The target is a DUF4348 domain-containing protein from Xylella.

Target sequence: MAYTVAAVAPDAQKNQSHATTTPSVPCPGKDFPSFLEKFSNDVTIQRAFTTYPLIKHQYDITAQPEPKEFIQILQREQIEFPVMPLSQERSKIPLDIEVIKLTSNKAQVRVFKEDTDYQTSYLFKKKGCWKLVEIDNHSF

Starting minibinder, the first baseline: GLLSNQIVKALRIKYKALGYEDFFLKEVAKLEKRNDEIRKAAKKAGSIEARKAAHAQRKKEFRALVRDLNLTKAKIEAQ

Computed backbone of the complex, before any changes:
């Protein structure tokens, strides 16, 4: 009975998978719709589950003689969050969210304002957790 | 509509200062009508592919309008 009864209760199921080191951060949501709900509503989730560098297709509206597309490769410090408008902003503009492609490990979401030229696509890949890997600004 | 677009608003100011606002508005109106036709056709078709193609076509035609308006503006300014 040298064991102090108090400190280390046998609840010490701390050794559930002794051979495996798993990431300490759980994935938001167990499927893509659940992940997307959290991602779209929480800037902290957006920061944690965006891949760096982030690929962003953009549109230079000042280019002559016509607007031109270009690609940005953005490090974390270059990104303004939120990258996807949060729920309060989406209800004000308004903006809709639509999942336009979903497989076991890839997803494409569009955020758009109906009957306007506003549209941005978000590409996600699942490797462990879902993460944002690319933004494609189609707005003009 | 297109008249609220940032590029279009900037071009409108420039065309108005040149005395060519009526010409500008007629050109924008042509694309507005074309955009309505493209949107209606895509809505009738209903598929994601049709909506993507319609957006891409409208973007292409918008770029062409802006290009034509910038080149025409430069010609007017050179008079």
């Amino acid at each position: 009975m040298a064991y102090t009864v108090a400190a280390v209760a046998p609840d010490a199921q701390k050794n559930q998978s002794h051979a495996t080191t798993t990431p300490s951060v759980p994935c938001p949501g167990k499927d893509f719709p659940s992940f997307l709900e959290k991602f779209s509503n929480d800037v902290t989730i957006q920061r944690a589950f965006t891949t760096y560098p982030l690929i962003k297709h953009q549109y230079d509206i000042t280019a002559q003689p016509e607007p031109k597309e270009f690609i940005q490769i953005l490090q974390r410090e270059q990104i303004e969050f939120p990258v996807m408008p949060l729920s309060q902003e989406r209800s004000k503009i308004p903006l809709d969210i639509e999942v336009i492609k979903l497989t076991s490990n890839k997803a494409q979401v569009r955020v758009f304002k109906e009957d306007t030229d506003y549209q941005t696509s978000y590409l996600f890949k699942k490797k462990g957790c879902w993460k944002l890997v690319e933004i494609d600004n189609h707005s003009f | 509509g297109l008249l609220s677009n940032q590029i279009v608003k900037a071009l409108r100011i420039k065309y108005k200062a040149l005395g060519y606002e009526d010409f500008f508005l007629k050109e924008v109106a042509k694309l507005e009508k074309r955009n309505d036709e493209i949107r209606k056709a895509a809505k009738k078709a209903g598929s994601i592919e049709a909506r993507k193609a319609a957006h891409a076509q409208r973007k292409k035609e918008f770029r062409a309008l802006v290009r034509d308006l910038n080149l025409t503006k430069a010609k007017i300014e050179a008079q």

All structures and effects on binding are computed estimates, and none has been tested experimentally.

Problem: Binder Leu3, in helix 1, has no consistent contact with the target. Is the p.Leu3Lys mutant predicted to bind more tightly than the baseline?

Solution: No, less tightly, so the baseline stands. The mutant cannot be placed reliably on the target, and contacts do not explain the loss.

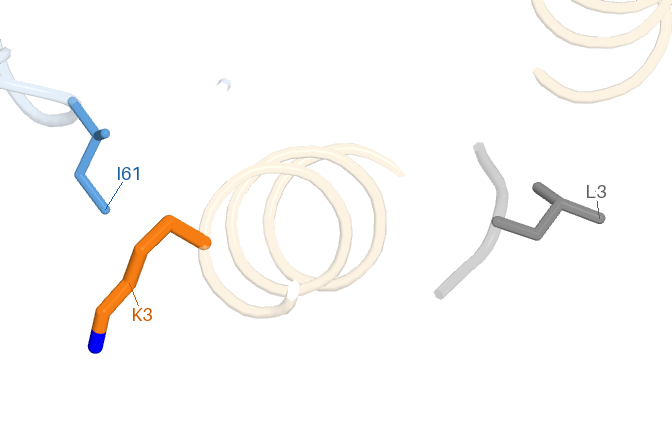
The p.Leu3Lys mutant overlaid on the baseline pose, with the old side chain gray, the new one orange and target Ile61 blue. Here and below, any dashes link polar atoms that lie close in one sampled model; the text follows the consensus of the predictions, so the two can differ.

Problem: In helix 3, binder Lys59 rests against target Tyr59 and Phe140 and forms a salt bridge with Glu69, while binder Leu71 grazes target Pro65. After p.Lys59Ile/p.Leu71Tyr, is modelled binding more or less avid?

Solution: Less avid, it seems, and neither is kept. No dependable bound arrangement emerges. Losing lysine's reach and charge may matter, but the substitutions cannot be judged separately.

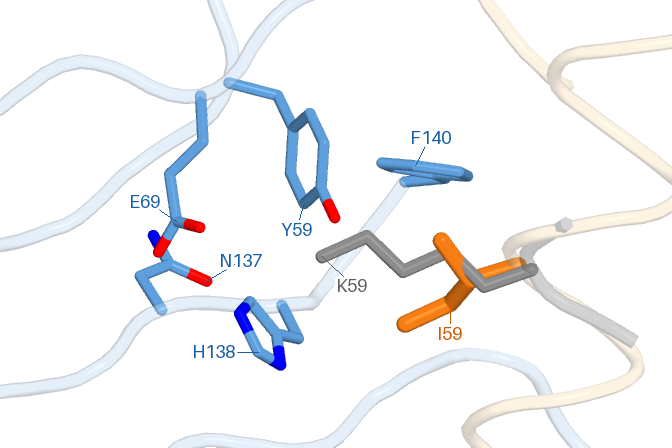
Substitution p.Lys59Ile beside target Tyr59, Glu69 and Phe140.

Problem: Binder Arg63 lies against target Tyr59, pairs with Glu66 and hydrogen-bonds to the Pro67 backbone. Binder Asn70, also in helix 3, hydrogen-bonds to target Gln64 and the Pro65 backbone. Predict the effect of p.Arg63Glu/p.Asn70Leu on complex formation.

Solution: It is predicted to be disfavoured, and both are dropped. The mutant's placement is uncertain. Glutamate might repel target Glu66, and leucine's side chain cannot replace asparagine's hydrogen bonds.

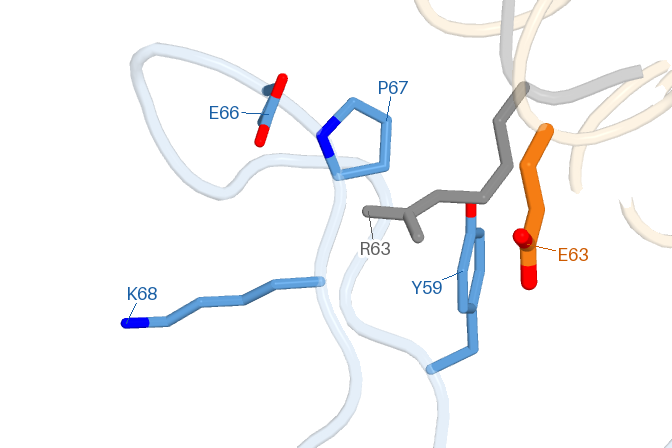
Substitution p.Arg63Glu beside target Tyr59, Glu66 and Pro67.

Problem: Binder Lys52, in helix 3, only brushes target Ile100 and Gln108. Is p.Lys52Ile expected to bind more tightly than the baseline?

Solution: Yes, far more tightly by prediction, and it becomes the baseline. Ile52 settles against target Ile100 and Arg110. Elsewhere, binder Arg39 gains contact with target Asp115, while binder Arg58 loses its salt bridge to target Asp117. A branched hydrocarbon probably suits Ile100 and the aliphatic stem of Arg110 better than lysine, whose charge Arg110 could repel.

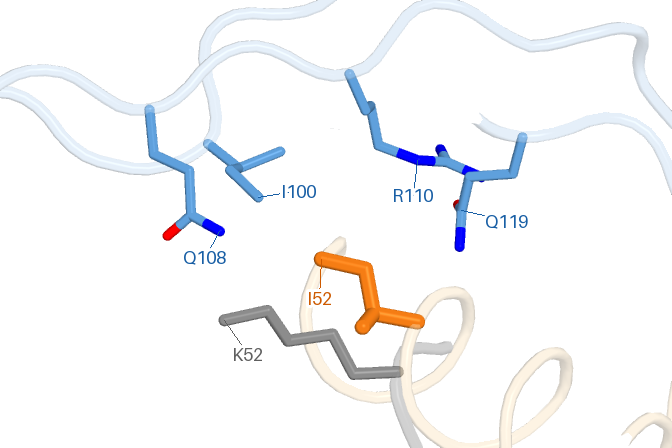
Substitution p.Lys52Ile among target Ile100, Gln108 and Arg110.

Problem: Binder Lys43, in helix 2, forms a salt bridge with target Asp115, and binder Arg67, in helix 3, lies along target Pro65 and Glu66. After p.Lys43Arg/p.Arg67Tyr, does the modelled binder hold on more or less avidly?

Solution: Less avidly, it seems, so the baseline stays. Both new residues keep the old contacts, leaving the cause unclear. Tyrosine may forfeit a general attraction to the acidic Glu66.

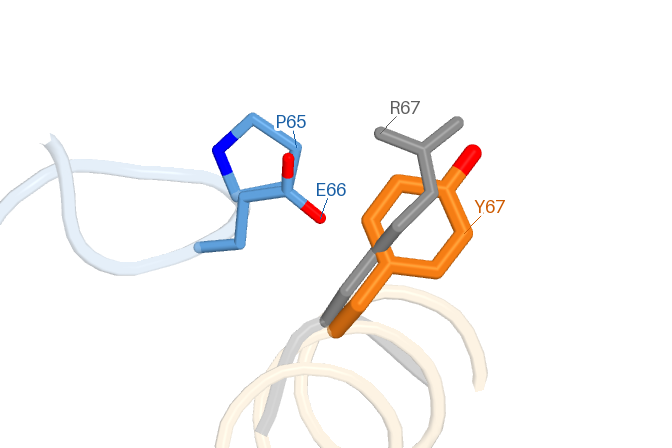
Substitution p.Arg67Tyr beside target Pro65 and Glu66.

Problem: Binder Ala29, in helix 2, has no stable target contact, while binder Arg63 engages target Tyr59, Glu66 and Pro67. Predict how p.Ala29Lys/p.Arg63Phe affects complex formation.

Solution: It is predicted to be favoured, and both enter the baseline. Phe63 gives up arginine's polar bonds and nestles among target Tyr59, Pro67 and Phe140. In helix 1, binder Leu3 now meets target Ile61 and Phe140, and binder Ser4 hydrogen-bonds to target Asp117, although binder Asn5 loses its bond to the Phe140 backbone. Burying a nonpolar ring among other rings is the likely benefit, but Lys29, though still without a steady partner, may contribute.

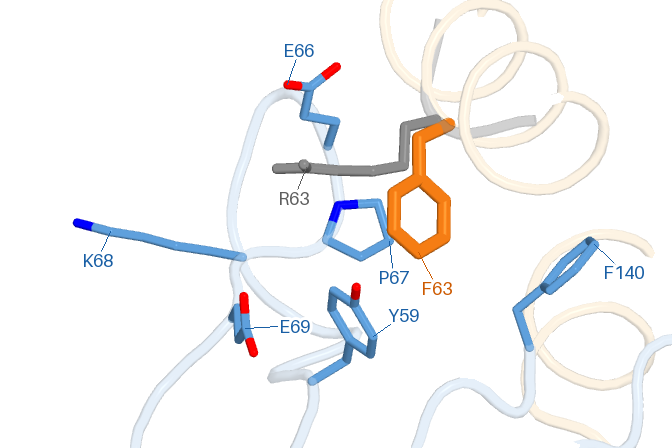
Substitution p.Arg63Phe among target Tyr59, Glu66, Pro67 and Phe140.

Problem: Binder Val66, in helix 3, sits against target Pro67. Is p.Val66Ile predicted to bind more tightly than the baseline?

Solution: No, about as tightly, and valine stays. Isoleucine meets the same proline, so its extra carbon apparently adds little.

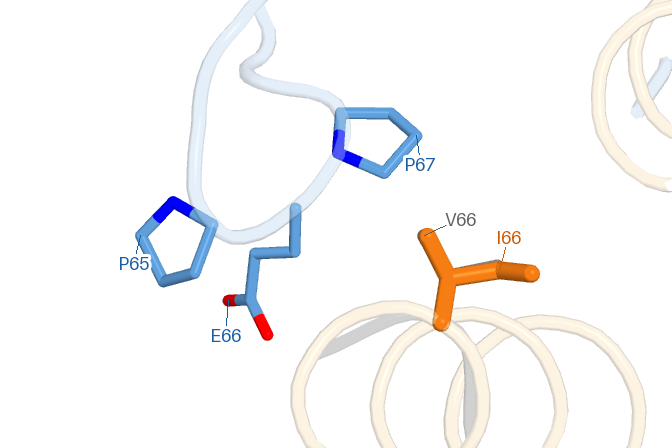
Substitution p.Val66Ile beside target Pro65, Glu66 and Pro67.

Problem: In the current baseline, binder Arg58 in helix 3 forms a salt bridge with target Asp117, hydrogen-bonds to the Thr116 backbone and leans on Phe140. After p.Arg58Asn, is predicted binding more or less avid?

Solution: Less avid, it seems, so arginine remains. Asn58 merely skims target Phe140. Binder His55 gains a hydrogen bond to the target His138 backbone, but binder Arg39, Arg51 and Phe63 lose contacts. Asparagine probably lacks the length and charge to engage the Asp117 loop.

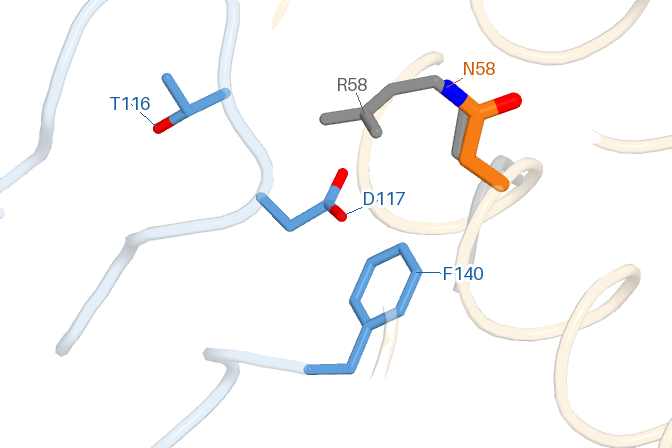
Substitution p.Arg58Asn beside target Thr116, Asp117 and Phe140.

Problem: Binder Ile48, early in helix 3, contacts Glu98 and Ile100 on a target strand. Predict the outcome of p.Ile48Arg for complex formation.

Solution: It is predicted to be essentially unaffected, and isoleucine stays. Arginine keeps both contacts and adds a salt bridge to Glu98. The cost of ordering and desolvating a flexible, charged side chain may cancel that gain.

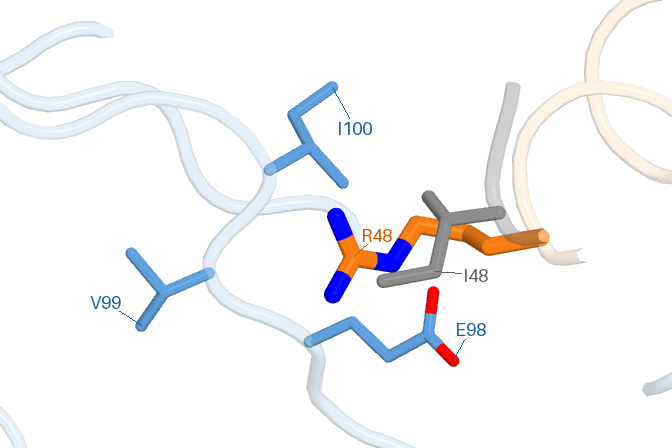
Substitution p.Ile48Arg beside target Glu98, Val99 and Ile100.

Problem: Binder Arg58 engages target Thr116, Asp117 and Phe140. Binder Lys59 now hydrogen-bonds to target Tyr59 and His138 while lying against Tyr59 and Phe140. Is p.Arg58Tyr/p.Lys59Ile expected to bind more tightly than the baseline?

Solution: No, far less tightly in the model, and both are discarded. Tyr58 scarcely reaches target Asp117, and Ile59 touches target His138 and Phe140 without hydrogen bonding. Binder Leu3 and Ser4 lose contacts, though binder Asn5 regains its bond to target Phe140. Stripping polar interactions from adjacent positions plausibly explains the large decline.

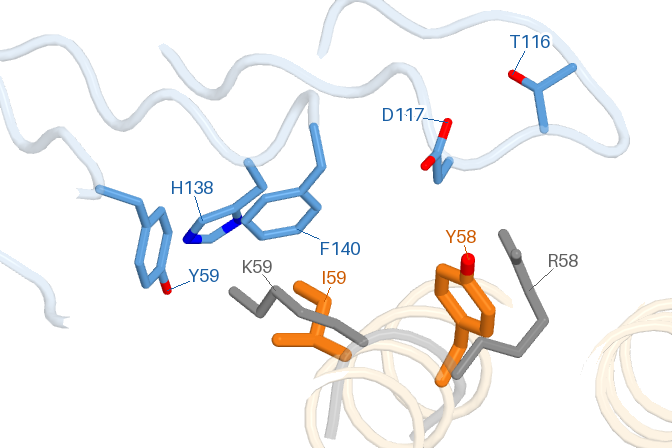
Substitutions p.Arg58Tyr/p.Lys59Ile among target Tyr59, Asp117, His138 and Phe140.

Problem: Binder Arg67 runs alongside target Pro65 and Glu66. After p.Arg67Val, is computed binding more or less avid?

Solution: Less avid, it seems, and the baseline holds. Valine touches the same residues, but binder Lys59, Val66 and Leu71 lose contacts with target His138, Pro67 and Pro65, respectively. Together with the earlier tyrosine mutant, this suggests that a long, positive side chain suits this acidic loop.

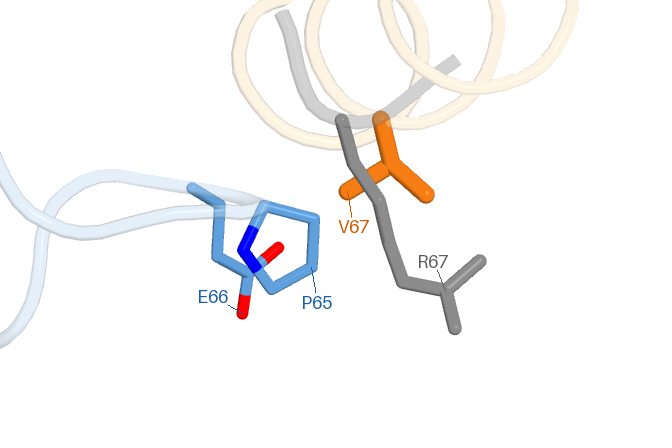
Substitution p.Arg67Val beside target Pro65 and Glu66.

Problem: Binder Arg51, in helix 3, forms salt bridges with target Glu98 and Glu114 and lies close to target Arg110. Predict the effect of p.Arg51Ser on complex formation.

Solution: It is predicted to be favoured, and serine joins the baseline. Ser51 hydrogen-bonds to target Arg110 and Glu114, while binder His55 and Lys59 lose hydrogen bonds to target Gln119 and His138, respectively. Relieving repulsion from Arg110 probably outweighs the lost bonds, and a small, neutral hydroxyl can partner either charge.

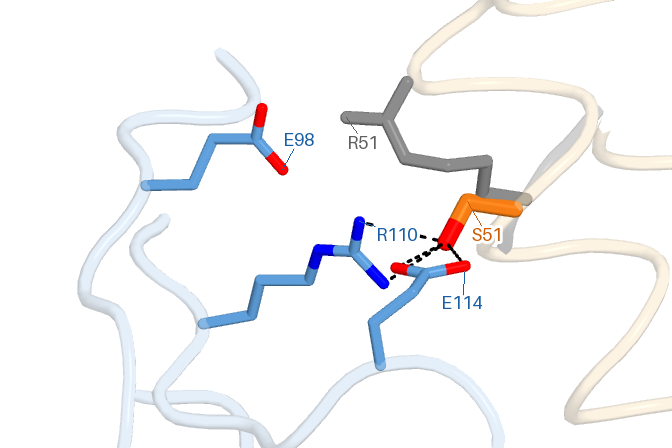
Substitution p.Arg51Ser among target Glu98, Arg110 and Glu114.

Problem: Binder Arg39, in helix 2, rests on target Asp115 and hydrogen-bonds to its backbone. Is p.Arg39Lys predicted to bind more tightly than the baseline?

Solution: No, about as tightly, so arginine stays. Lysine reproduces both interactions, suggesting that either long, basic residue serves. Added hydrogen bonds from the binder's Gly1 backbone to target Asp117 and from binder Lys59 to target His138 bring no evident benefit.

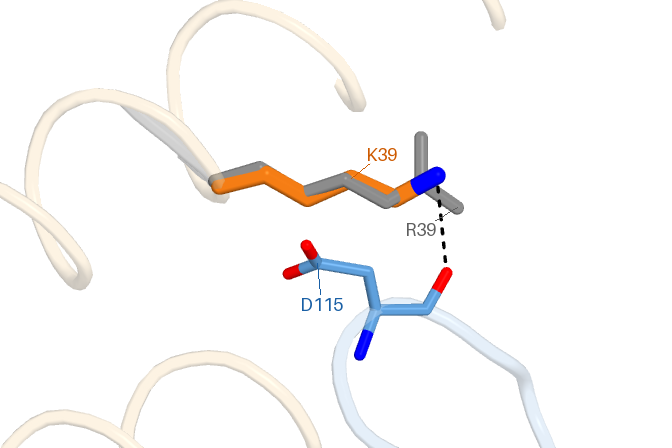
Substitution p.Arg39Lys beside target Asp115.

Problem: In helix 1, binder Leu3 touches target Ile61 and Phe140, and binder Ile7 also meets Ile61. After p.Leu3Met/p.Ile7Met, is modelled binding more or less avid?

Solution: Apparently neither, and the baseline is unchanged. Met7 reaches target Ile61 and Pro67, but Met3 has no lasting contact. Binder Ser4 loses its hydrogen bonds to target Asp117 and Phe140, while binder Asn5 gains one to the Phe140 backbone. Gains and losses may balance.

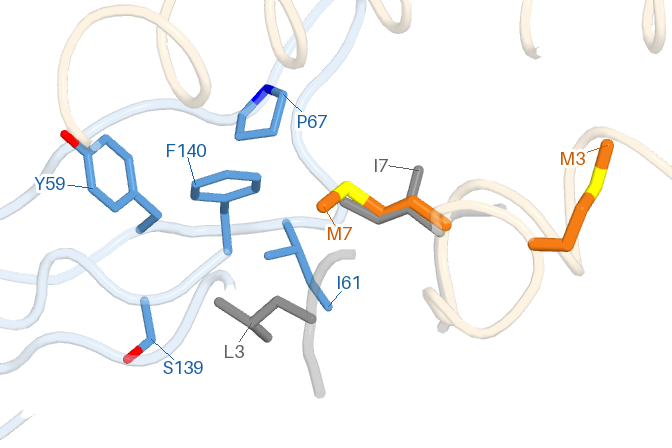
Substitutions p.Leu3Met/p.Ile7Met near target Ile61, Pro67 and Phe140.

Problem: Gly1, at the binder's amino terminus, has no regular partner, and binder Val66 contacts target Pro67. Predict how p.Gly1Lys/p.Val66Phe affects complex formation.

Solution: It is predicted to be disfavoured, and neither is adopted. Lys1 only grazes target Asp115, Phe66 trades target Pro67 for a glancing contact with Pro65, and binder Leu3 and Ser4 lose contacts. The ring may be too bulky for a site that accepts valine or isoleucine, although its effect is not isolated.

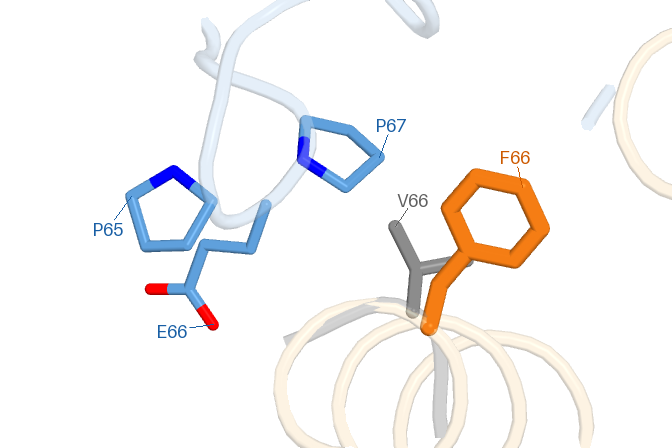
Substitution p.Val66Phe beside target Pro65, Glu66 and Pro67.

Problem: Binder Phe63 sits among target Tyr59, Pro67 and Phe140. Is p.Phe63Tyr expected to bind more tightly than the baseline?

Solution: No, less tightly, so phenylalanine stays. Tyrosine keeps the same neighbours, but binder Leu3 leaves target Ile61 and Phe140, and binder Ser4 releases target Asp117, while binder Asn5 bonds to the Phe140 backbone. The added hydroxyl may fit poorly in this nonpolar cluster and disturb helix 1.

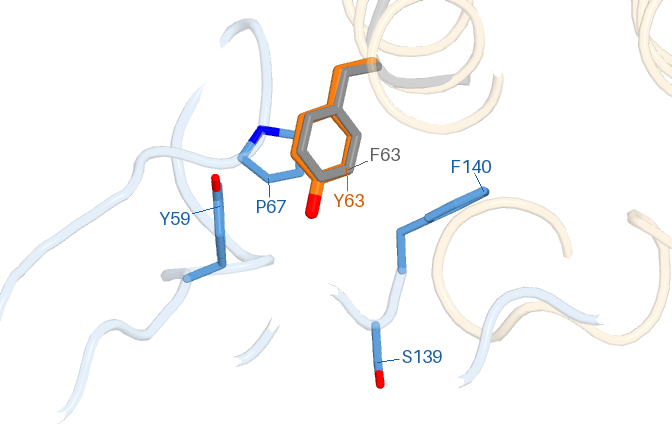
Substitution p.Phe63Tyr among target Tyr59, Pro67 and Phe140.

Problem: Binder Leu3 lies against target Ile61 and Phe140. After p.Leu3Tyr, is predicted binding more or less avid?

Solution: Apparently neither, and leucine is retained. Tyrosine keeps both contacts and adds a hydrogen bond between its backbone and that of Phe140. The position seems to tolerate various large, uncharged side chains.

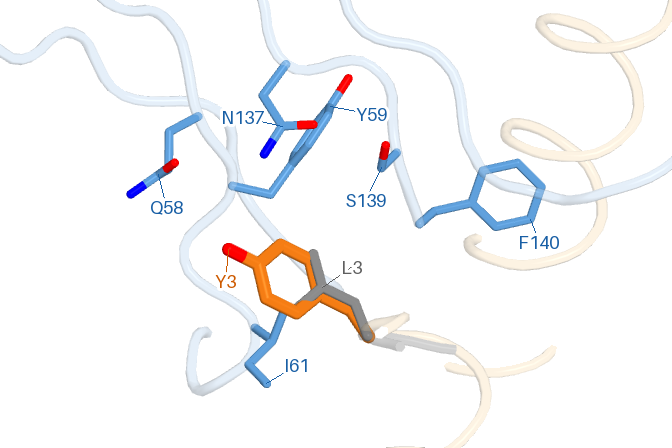
Substitution p.Leu3Tyr near target Tyr59, Ile61 and Phe140.

Problem: Binder Ser51 hydrogen-bonds to target Arg110 and Glu114, and binder Arg58 engages target Thr116, Asp117 and Phe140. Predict the outcome of p.Ser51Glu/p.Arg58Trp for complex formation.

Solution: It is predicted to be strongly disfavoured, and both are rejected. No trustworthy complex is available to inspect. Glutamate may be repelled by target Glu98 and Glu114, and tryptophan cannot form a salt bridge with Asp117, so either or both could be responsible.

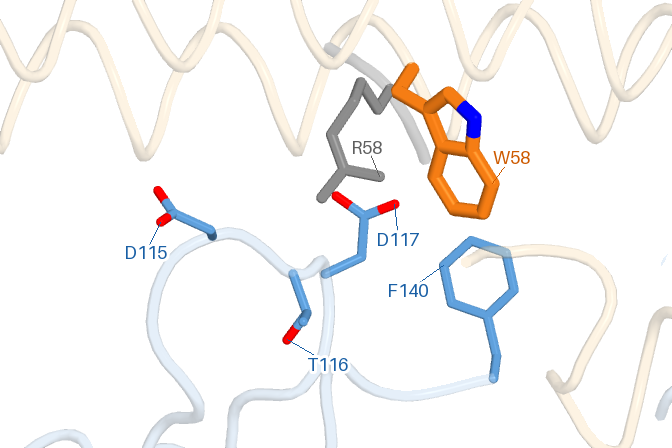
Substitution p.Arg58Trp beside target Thr116, Asp117 and Phe140.

The best design overall carries p.Ala29Lys/p.Arg51Ser/p.Lys52Ile/p.Arg63Phe and is predicted to bind far better than the start.

Its sequence: GLLSNQIVKALRIKYKALGYEDFFLKEVKKLEKRNDEIRKAAKKAGSIEASIAAHAQRKKEFFALVRDLNLTKAKIEAQ

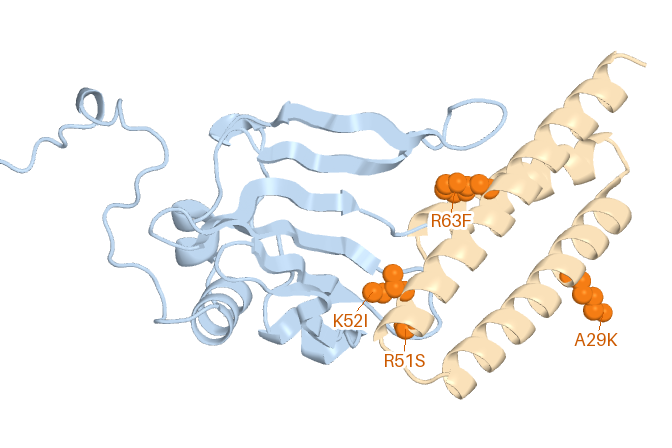
The final complex, with the target pale blue, the binder pale orange and the side chains that differ from the start as orange spheres.

The predictions favour an interface carried mainly by binder helix 3. Its nonpolar anchors are isoleucine at 52, against target Ile100 and Arg110, and phenylalanine at 63, among target Tyr59, Pro67 and Phe140. Binder His55 and Phe62 also cover Phe140, though neither is varied here. Valine or isoleucine suits binder position 66, and helix 1 meets target Ile61 through sizeable uncharged residues at 3 and 7.

For polar contacts, the models favour a small, neutral hydrogen-bonding residue at binder position 51, where target charges are mixed. They favour arginine at 58 and 67, near target Asp117 and Glu66, probably lysine at 59, and either basic residue at 39.

They argue against positive charge at binder positions 51 and 52 beside target Arg110, short replacements at 58 or 67, lysine at 3 and a ring hydroxyl at 63. On the weaker evidence of paired substitutions, they also discourage aromatic residues at 58, 66 or 67 and glutamate at 51 or 63.